Q: The target is a transthyretin-like family protein from Caenorhabditis brenneri, with this sequence: MSPLTCSLTIFLFLFAVNAQYTYFDVSGVLICPFNAPYREVRLMEIDSWPSKNEPVSDWVASTSLRPPHKFHVKGKQFDDPGSEFEMELWIRHNCTDRGNTMELHYDMGDFKIASSEDITYTKIYEIDIYNKGEED

The starting minibinder is: DLSQLELEIIKLLIFLAALAYMKQLQRQVKQRRRQRRRQNGGQVNPKAEEQDDEEMKQDFLEHKPIMRAYGMTDAELMAFKLALAA

A: Nothing here is measured in a lab: all structures are computed, and each effect is judged from the predicted interface.

Q: Is mutating the binder's phenylalanine 60 to tryptophan predicted to hurt binding?

A: No, predicted binding is essentially unchanged. Phe60, in the second helix, rests against Trp49 in a target loop, and Trp60 does the same. The larger ring apparently adds nothing useful, so the starting design remains the parent, the best design so far and the base for further mutations.

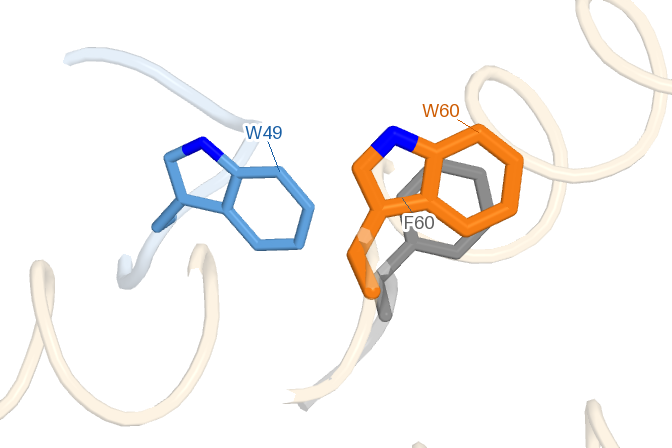
Phenylalanine 60 to tryptophan beside target Trp49, with the old side chain gray, the new one orange and the target's residues blue. Here and below, any dashes link polar atoms that lie close in one sampled model; the text goes by what most predictions agree on, which may be fewer bonds.

Q: Does proline 46 to isoleucine reduce the binder's predicted affinity?

A: No, predicted affinity increases greatly. Pro46, early in the second helix, lies against the target's strand residue His105 and loop residue Glu134. Ile46 keeps that packing and adds a backbone hydrogen bond to Glu134. Unlike proline, isoleucine has a backbone NH to donate, which may explain the gain, along with a branched side chain that could fit this surface better. This mutant becomes the parent.

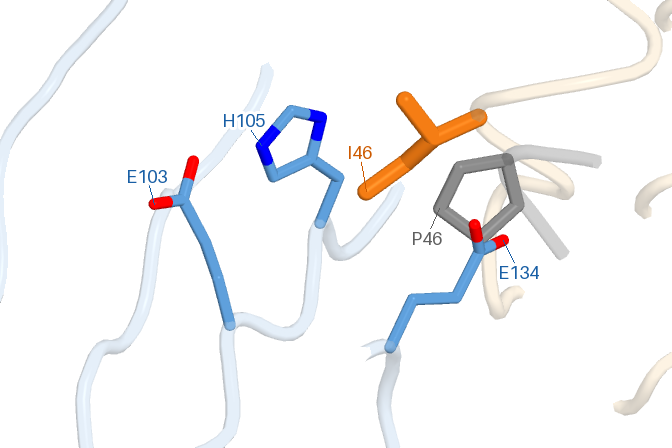
Proline 46 to isoleucine, with target Glu103, His105 and Glu134.

Q: Is the design a worse binder than the new parent after phenylalanine 60 to tyrosine?

A: No, it is predicted to bind about the same. Tyr60 sits against target Trp49 just as Phe60 does. The aromatic ring seems to be the useful part, with the hydroxyl making little difference. Phe60 stays.

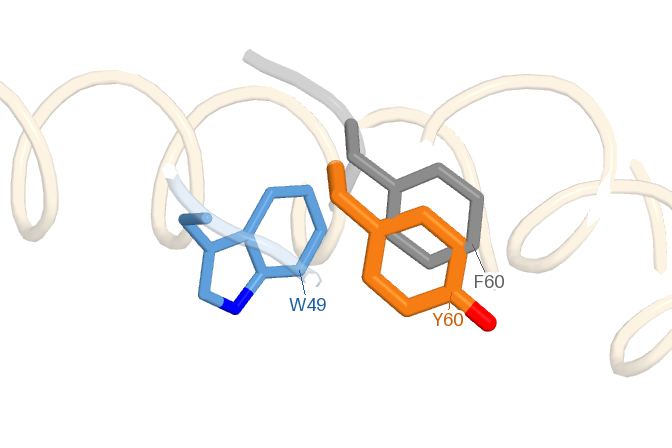
Phenylalanine 60 to tyrosine, with target Trp49.

Q: Is glutamate 8 to glutamine a favourable change for binding?

A: It is neutral in the prediction. Glu8, in the first helix, touches Pro3 near the target's N terminus, whereas Gln8 has no lasting contact. Neither that contact nor the negative charge appears to matter much, and the parent is kept.

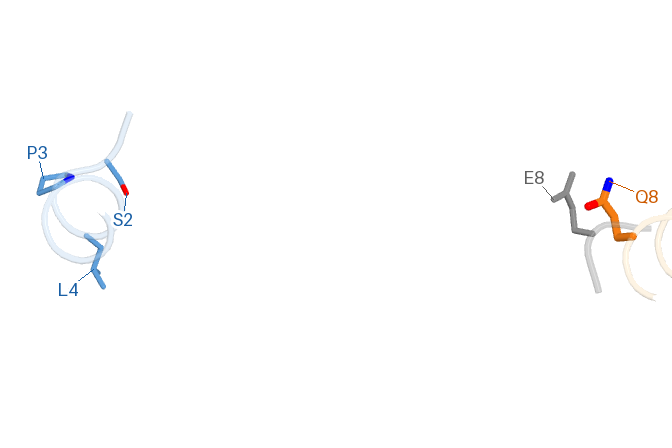
Glutamate 8 to glutamine, with target Ser2, Pro3 and Leu4.

Q: Do arginine 34 to valine and alanine 79 to leucine together hurt binding?

A: No, modelled binding hardly changes. In the first helix, Arg34 forms a salt bridge with target Asp110, while Val34 makes no consistent contact. In the third helix, Ala79 grazes target Leu8, and Leu79 grazes target Thr5 instead. The salt bridge looks dispensable, although the pair could hide offsetting effects. Neither mutation is carried forward.

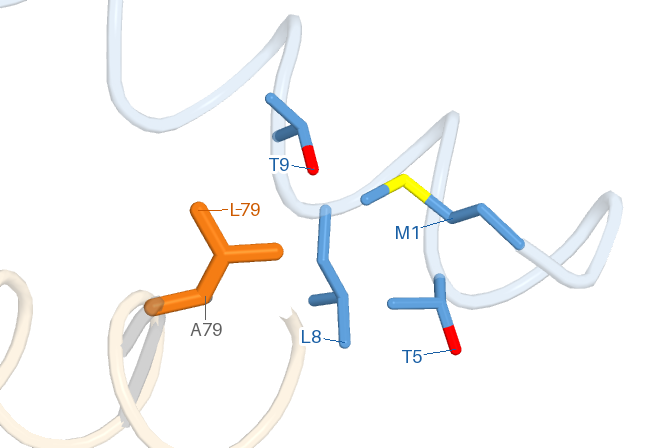
Alanine 79 to leucine, with target Met1, Thr5, Leu8 and Thr9.

Q: Does methionine 22 to leucine reduce affinity for the target?

A: Yes, predicted affinity decreases. Met22, in the first helix, only brushes target Trp49. Leu22 packs against both Trp49 and Pro50, and the binder's Gln26 comes to rest on target Ser48. These added contacts don't explain the loss, and they show that closer packing need not mean a better design. Met22 stays.

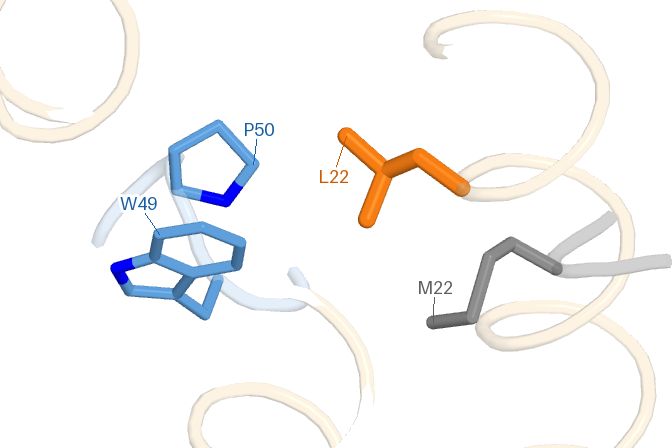
Methionine 22 to leucine, with target Trp49 and Pro50.

Q: With aspartate 53 to histidine and alanine 85 to serine, is this a worse binder than the parent?

A: Yes, it is predicted to bind worse. Asp53, in the second helix, nestles against target Ser48 and Trp49 and hydrogen bonds to the Trp49 backbone. His53 keeps only the Trp49 packing. In the third helix, Ser85 hydrogen bonds to target Ser51, where Ala85 lightly touches Pro50 and Ser51.

Elsewhere, the binder's Gln26 meets target Ser48, its Lys81 meets Trp49, and its Arg33 forms a salt bridge with Glu86. Losing the Asp53 hydrogen bond may outweigh these additions, but the two mutations can't be separated. Both are dropped.

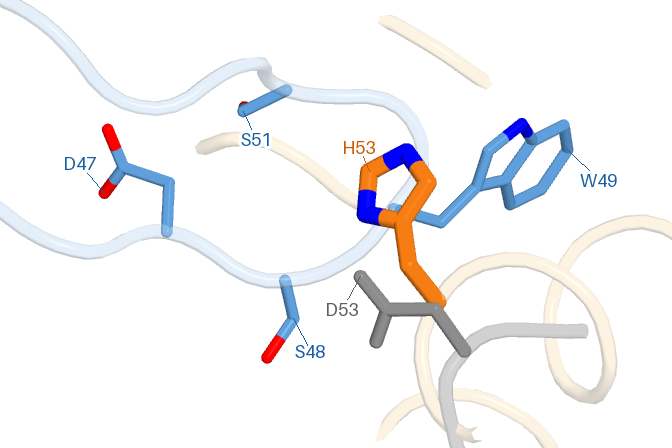
Aspartate 53 to histidine, with target Asp47, Ser48, Trp49 and Ser51.

Q: Is aspartate 53 to glutamate, on its own, favourable?

A: No, the prediction is unfavourable. Glu53 preserves the charge, the packing against target Ser48 and Trp49, and the hydrogen bond to the Trp49 backbone. The binder's Arg33 again pairs with target Glu86, and its Lys81 reaches Pro50. The contacts alone don't account for the decline. Perhaps the shorter aspartate holds the loop at a more suitable distance. Asp53 stays.

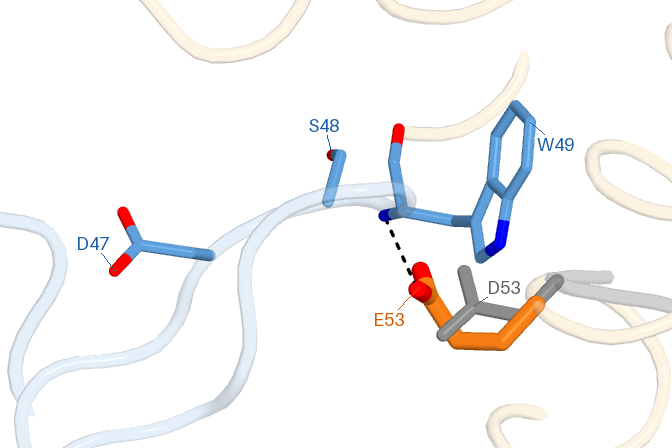
Aspartate 53 to glutamate, with target Asp47, Ser48 and Trp49.

Q: Does phenylalanine 60 to arginine hurt binding?

A: Yes, it hurts predicted binding severely. Phe60 packs against target Trp49, but with Arg60 the binder has no reliable placement on the target, so no new contacts can be described. Since tryptophan and tyrosine are both tolerated, this position probably needs an aromatic or similarly nonpolar surface, which a flexible, charged arginine supplies poorly. The parent is unchanged.

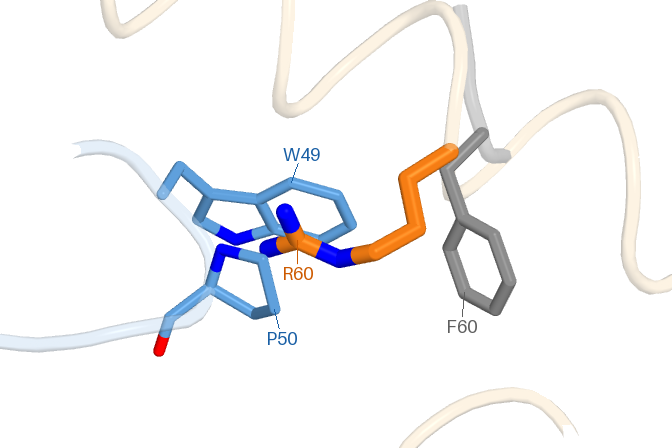
Phenylalanine 60 to arginine, with the mutant laid onto the parent's pose beside target Trp49 and Pro50.

Q: Do glutamine 43 to valine and methionine 56 to leucine reduce affinity?

A: No, computed affinity increases. In the loop between the first two helices, Val43 takes over Gln43's packing against Leu104 on a target strand. In the second helix, Leu56 takes over Met56's packing against target Trp49.

The partners are the same, so any gain may come from fit. Valine is nonpolar and favors an extended backbone, which suits a segment running along a strand, while leucine is less flexible than methionine. Neither can be credited alone, and both go into the new parent.

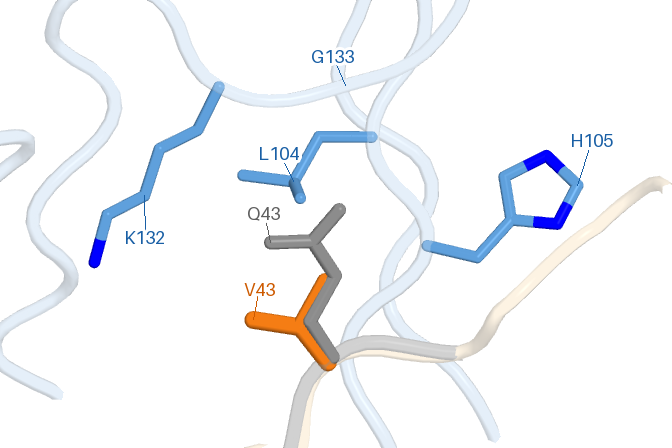
Glutamine 43 to valine, with target Leu104, His105, Lys132 and Gly133.

Q: Is the design a worse binder than this parent after lysine 57 to glutamate?

A: No, it is expected to bind about the same. Lys57, in the second helix, lies against target Trp49, as does Glu57, and the binder's Leu84 now touches that ring too. Tolerance of the reversed charge suggests that the contact relies on the side chain's carbon stem. Lys57 stays.

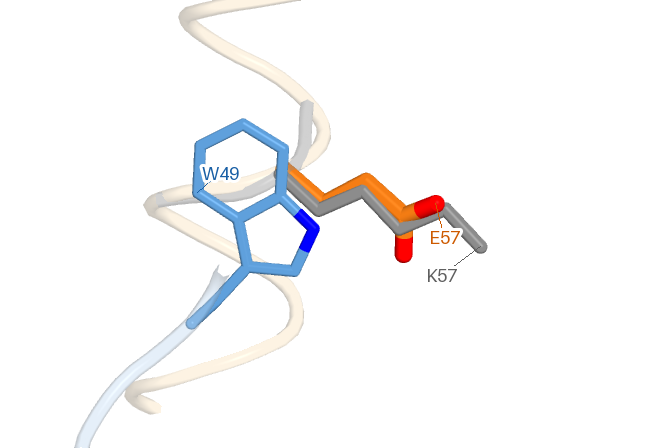
Lysine 57 to glutamate beside target Trp49, with the parent laid onto the mutant's pose.

Q: Is aspartate 1 to serine combined with lysine 57 to glutamate favourable?

A: The pair is predicted to be neutral. At the binder's N terminus, neither Asp1 nor Ser1 holds a contact with the target. Glu57 again replaces Lys57 against target Trp49, with the binder's Leu84 joining in. This matches Glu57 alone, so Ser1 seems to add nothing. Neither is kept.

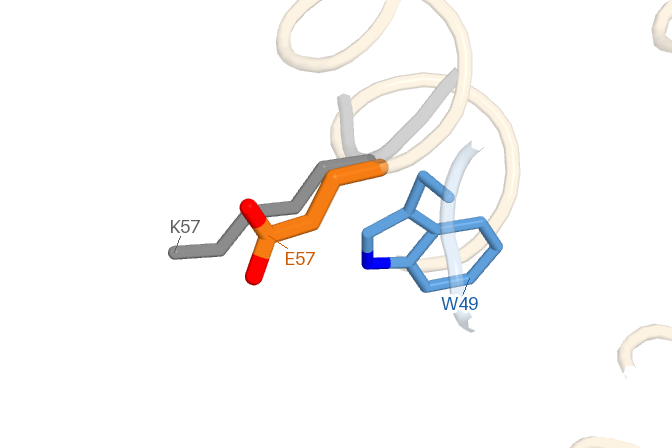
Lysine 57 to glutamate in the double mutant, with target Trp49.

Q: Does methionine 72 to leucine hurt binding?

A: No, predicted binding stays essentially level. Position 72 is in the loop between the second and third helices, and neither residue there engages the target consistently. A backbone hydrogen bond between the binder's Lys47 and target Glu134 disappears, at no evident cost. The parent stands.

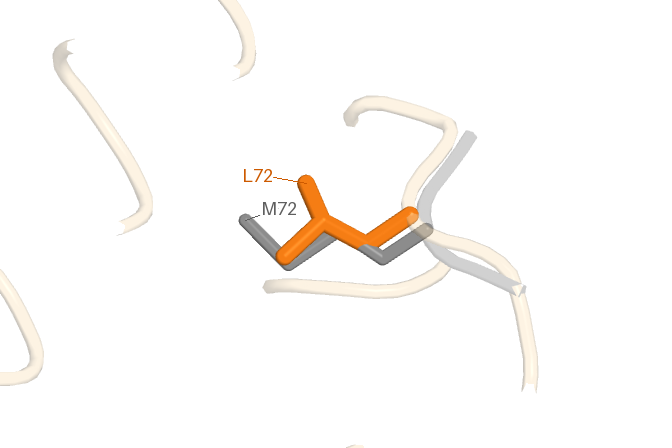
Methionine 72 to leucine, with the parent laid onto the mutant's pose and no target residue near enough to draw.

Q: Do asparagine 45 to aspartate and aspartate 53 to lysine reduce affinity?

A: Yes, modelled affinity decreases. The binder's loop residue Asn45 skims target Glu134, and Asp45 puts a like charge beside it. Lys53 gives up Asp53's hold on target Ser48 and Trp49 and hydrogen bonds to the target's Asn53 instead. The binder's Ile46 and Lys47 also lose their backbone hydrogen bonds to Glu134.

New contacts from the binder's Arg33, Val44 and Lys81, to target Glu86, Asp107 and Trp49 respectively, evidently don't compensate. Charge repulsion, the lost grip on the Trp49 loop, or both could be responsible. Neither mutation is kept.

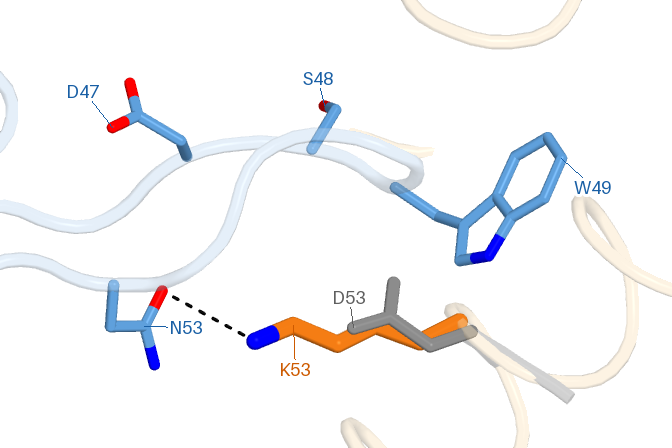
Aspartate 53 to lysine, with target Asp47, Ser48, Trp49 and Asn53.

Q: Is the design a worse binder than the parent after leucine 13 to lysine?

A: No, it is predicted to bind about as well. Neither Leu13 nor Lys13, in the first helix, has a persistent target contact, which probably explains why the added charge is tolerated. Leu13 stays.

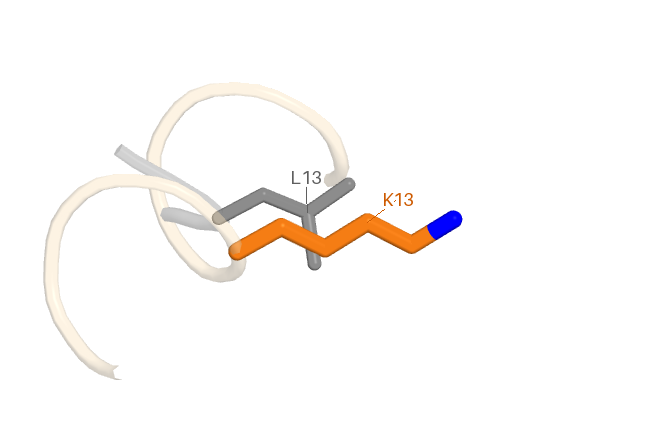
Leucine 13 to lysine, with no target residue near enough to draw.

Q: Are aspartate 53 to alanine and leucine 84 to alanine favourable together?

A: No, they are predicted to be unfavourable. Ala53 only grazes target Trp49, losing Asp53's hydrogen bond and its packing against Ser48. In the third helix, Ala84 still meets target Pro50, though it offers less surface than leucine. The binder's Lys47 loses its backbone bond to target Glu134, and its Arg33 pairs with Glu86.

Either truncation could contribute, but every mutant that replaces Asp53 fares worse, which points to that position. That Arg33 salt bridge appears in all of them and rescues none. The parent is retained.

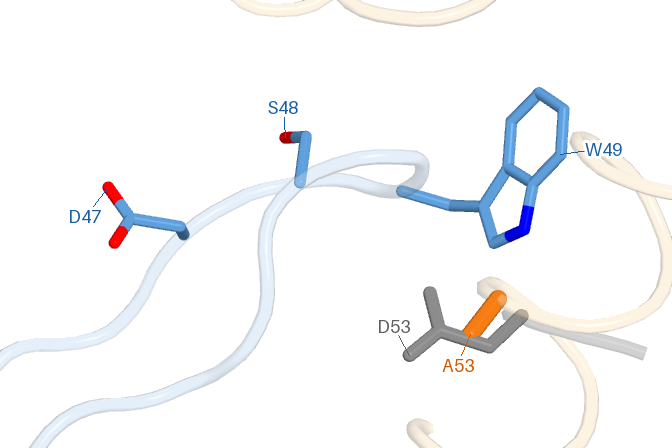
Aspartate 53 to alanine, with target Asp47, Ser48 and Trp49.

Q: Do lysine 30 to proline and leucine 84 to histidine hurt binding?

A: Yes, predicted binding suffers greatly. Lys30, in the first helix, lightly touches target Glu86 and Asp110, and Leu84 rests on target Pro50. Neither replacement keeps a stable contact. The binder also loses Gln26's hydrogen bond to the Trp49 backbone, Asp53's packing on Ser48 and Leu56's on Trp49, while its Val44, Met78 and Lys81 pick up target Asp107, Pro50 and Trp49 respectively.

Proline may distort the helix, and the more polar histidine may suit Pro50 poorly, but their effects can't be told apart. Both are dropped.

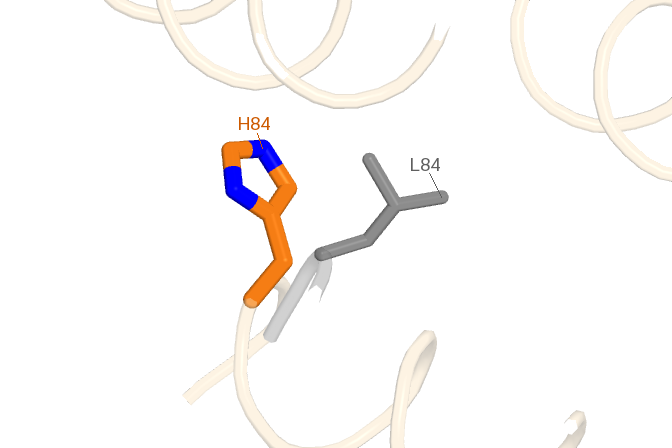
Leucine 84 to histidine, with the parent laid onto the mutant's pose and no target residue near enough to draw.

Q: Which design is best overall?

A: The parent carrying proline 46 to isoleucine, glutamine 43 to valine and methionine 56 to leucine. Its modelled interface is confident, and it is predicted to bind far better than the starting design. Its sequence is: DLSQLELEIIKLLIFLAALAYMKQLQRQVKQRRRQRRRQNGGVVNIKAEEQDDEELKQDFLEHKPIMRAYGMTDAELMAFKLALAA

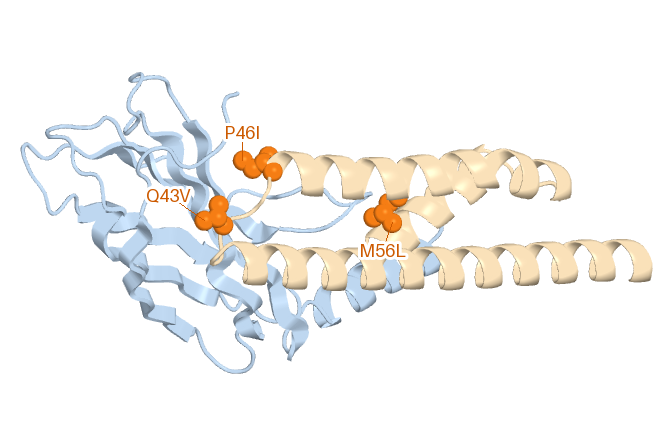
The whole final complex, with the target pale blue, the binder pale orange and the side chains that differ from the start as orange spheres.

Q: What does this target want from a binder?

A: The predictions favor a grip on two regions. Along the target's strand, the binder's Gly42 and Val44 make backbone hydrogen bonds with Asp107 and His105, and Val43 covers Leu104. Position 46 does much better with isoleucine than proline, packing against His105 and bonding to Glu134 through its backbone. The binder's Arg37 pairs with the acidic Glu86, Glu88 and Asp107, though it is never varied, while Arg34 appears less necessary.

At the target's Trp49 loop, the predictions favor an aromatic ring at binder position 60 and the short aspartate at 53, which, like Gln26, hydrogen bonds to the Trp49 backbone. Leucine at 56, tested only alongside Val43, packs against the ring, position 57 accepts either charge, and the nonpolar Leu84 covers target Pro50.

They argue against arginine at 60, leucine at 22 and replacing Asp53, even with glutamate. On the evidence of paired mutations only, they also discourage an acid at 45 beside target Glu134, proline at 30 in the first helix, and a small or polar residue at 84.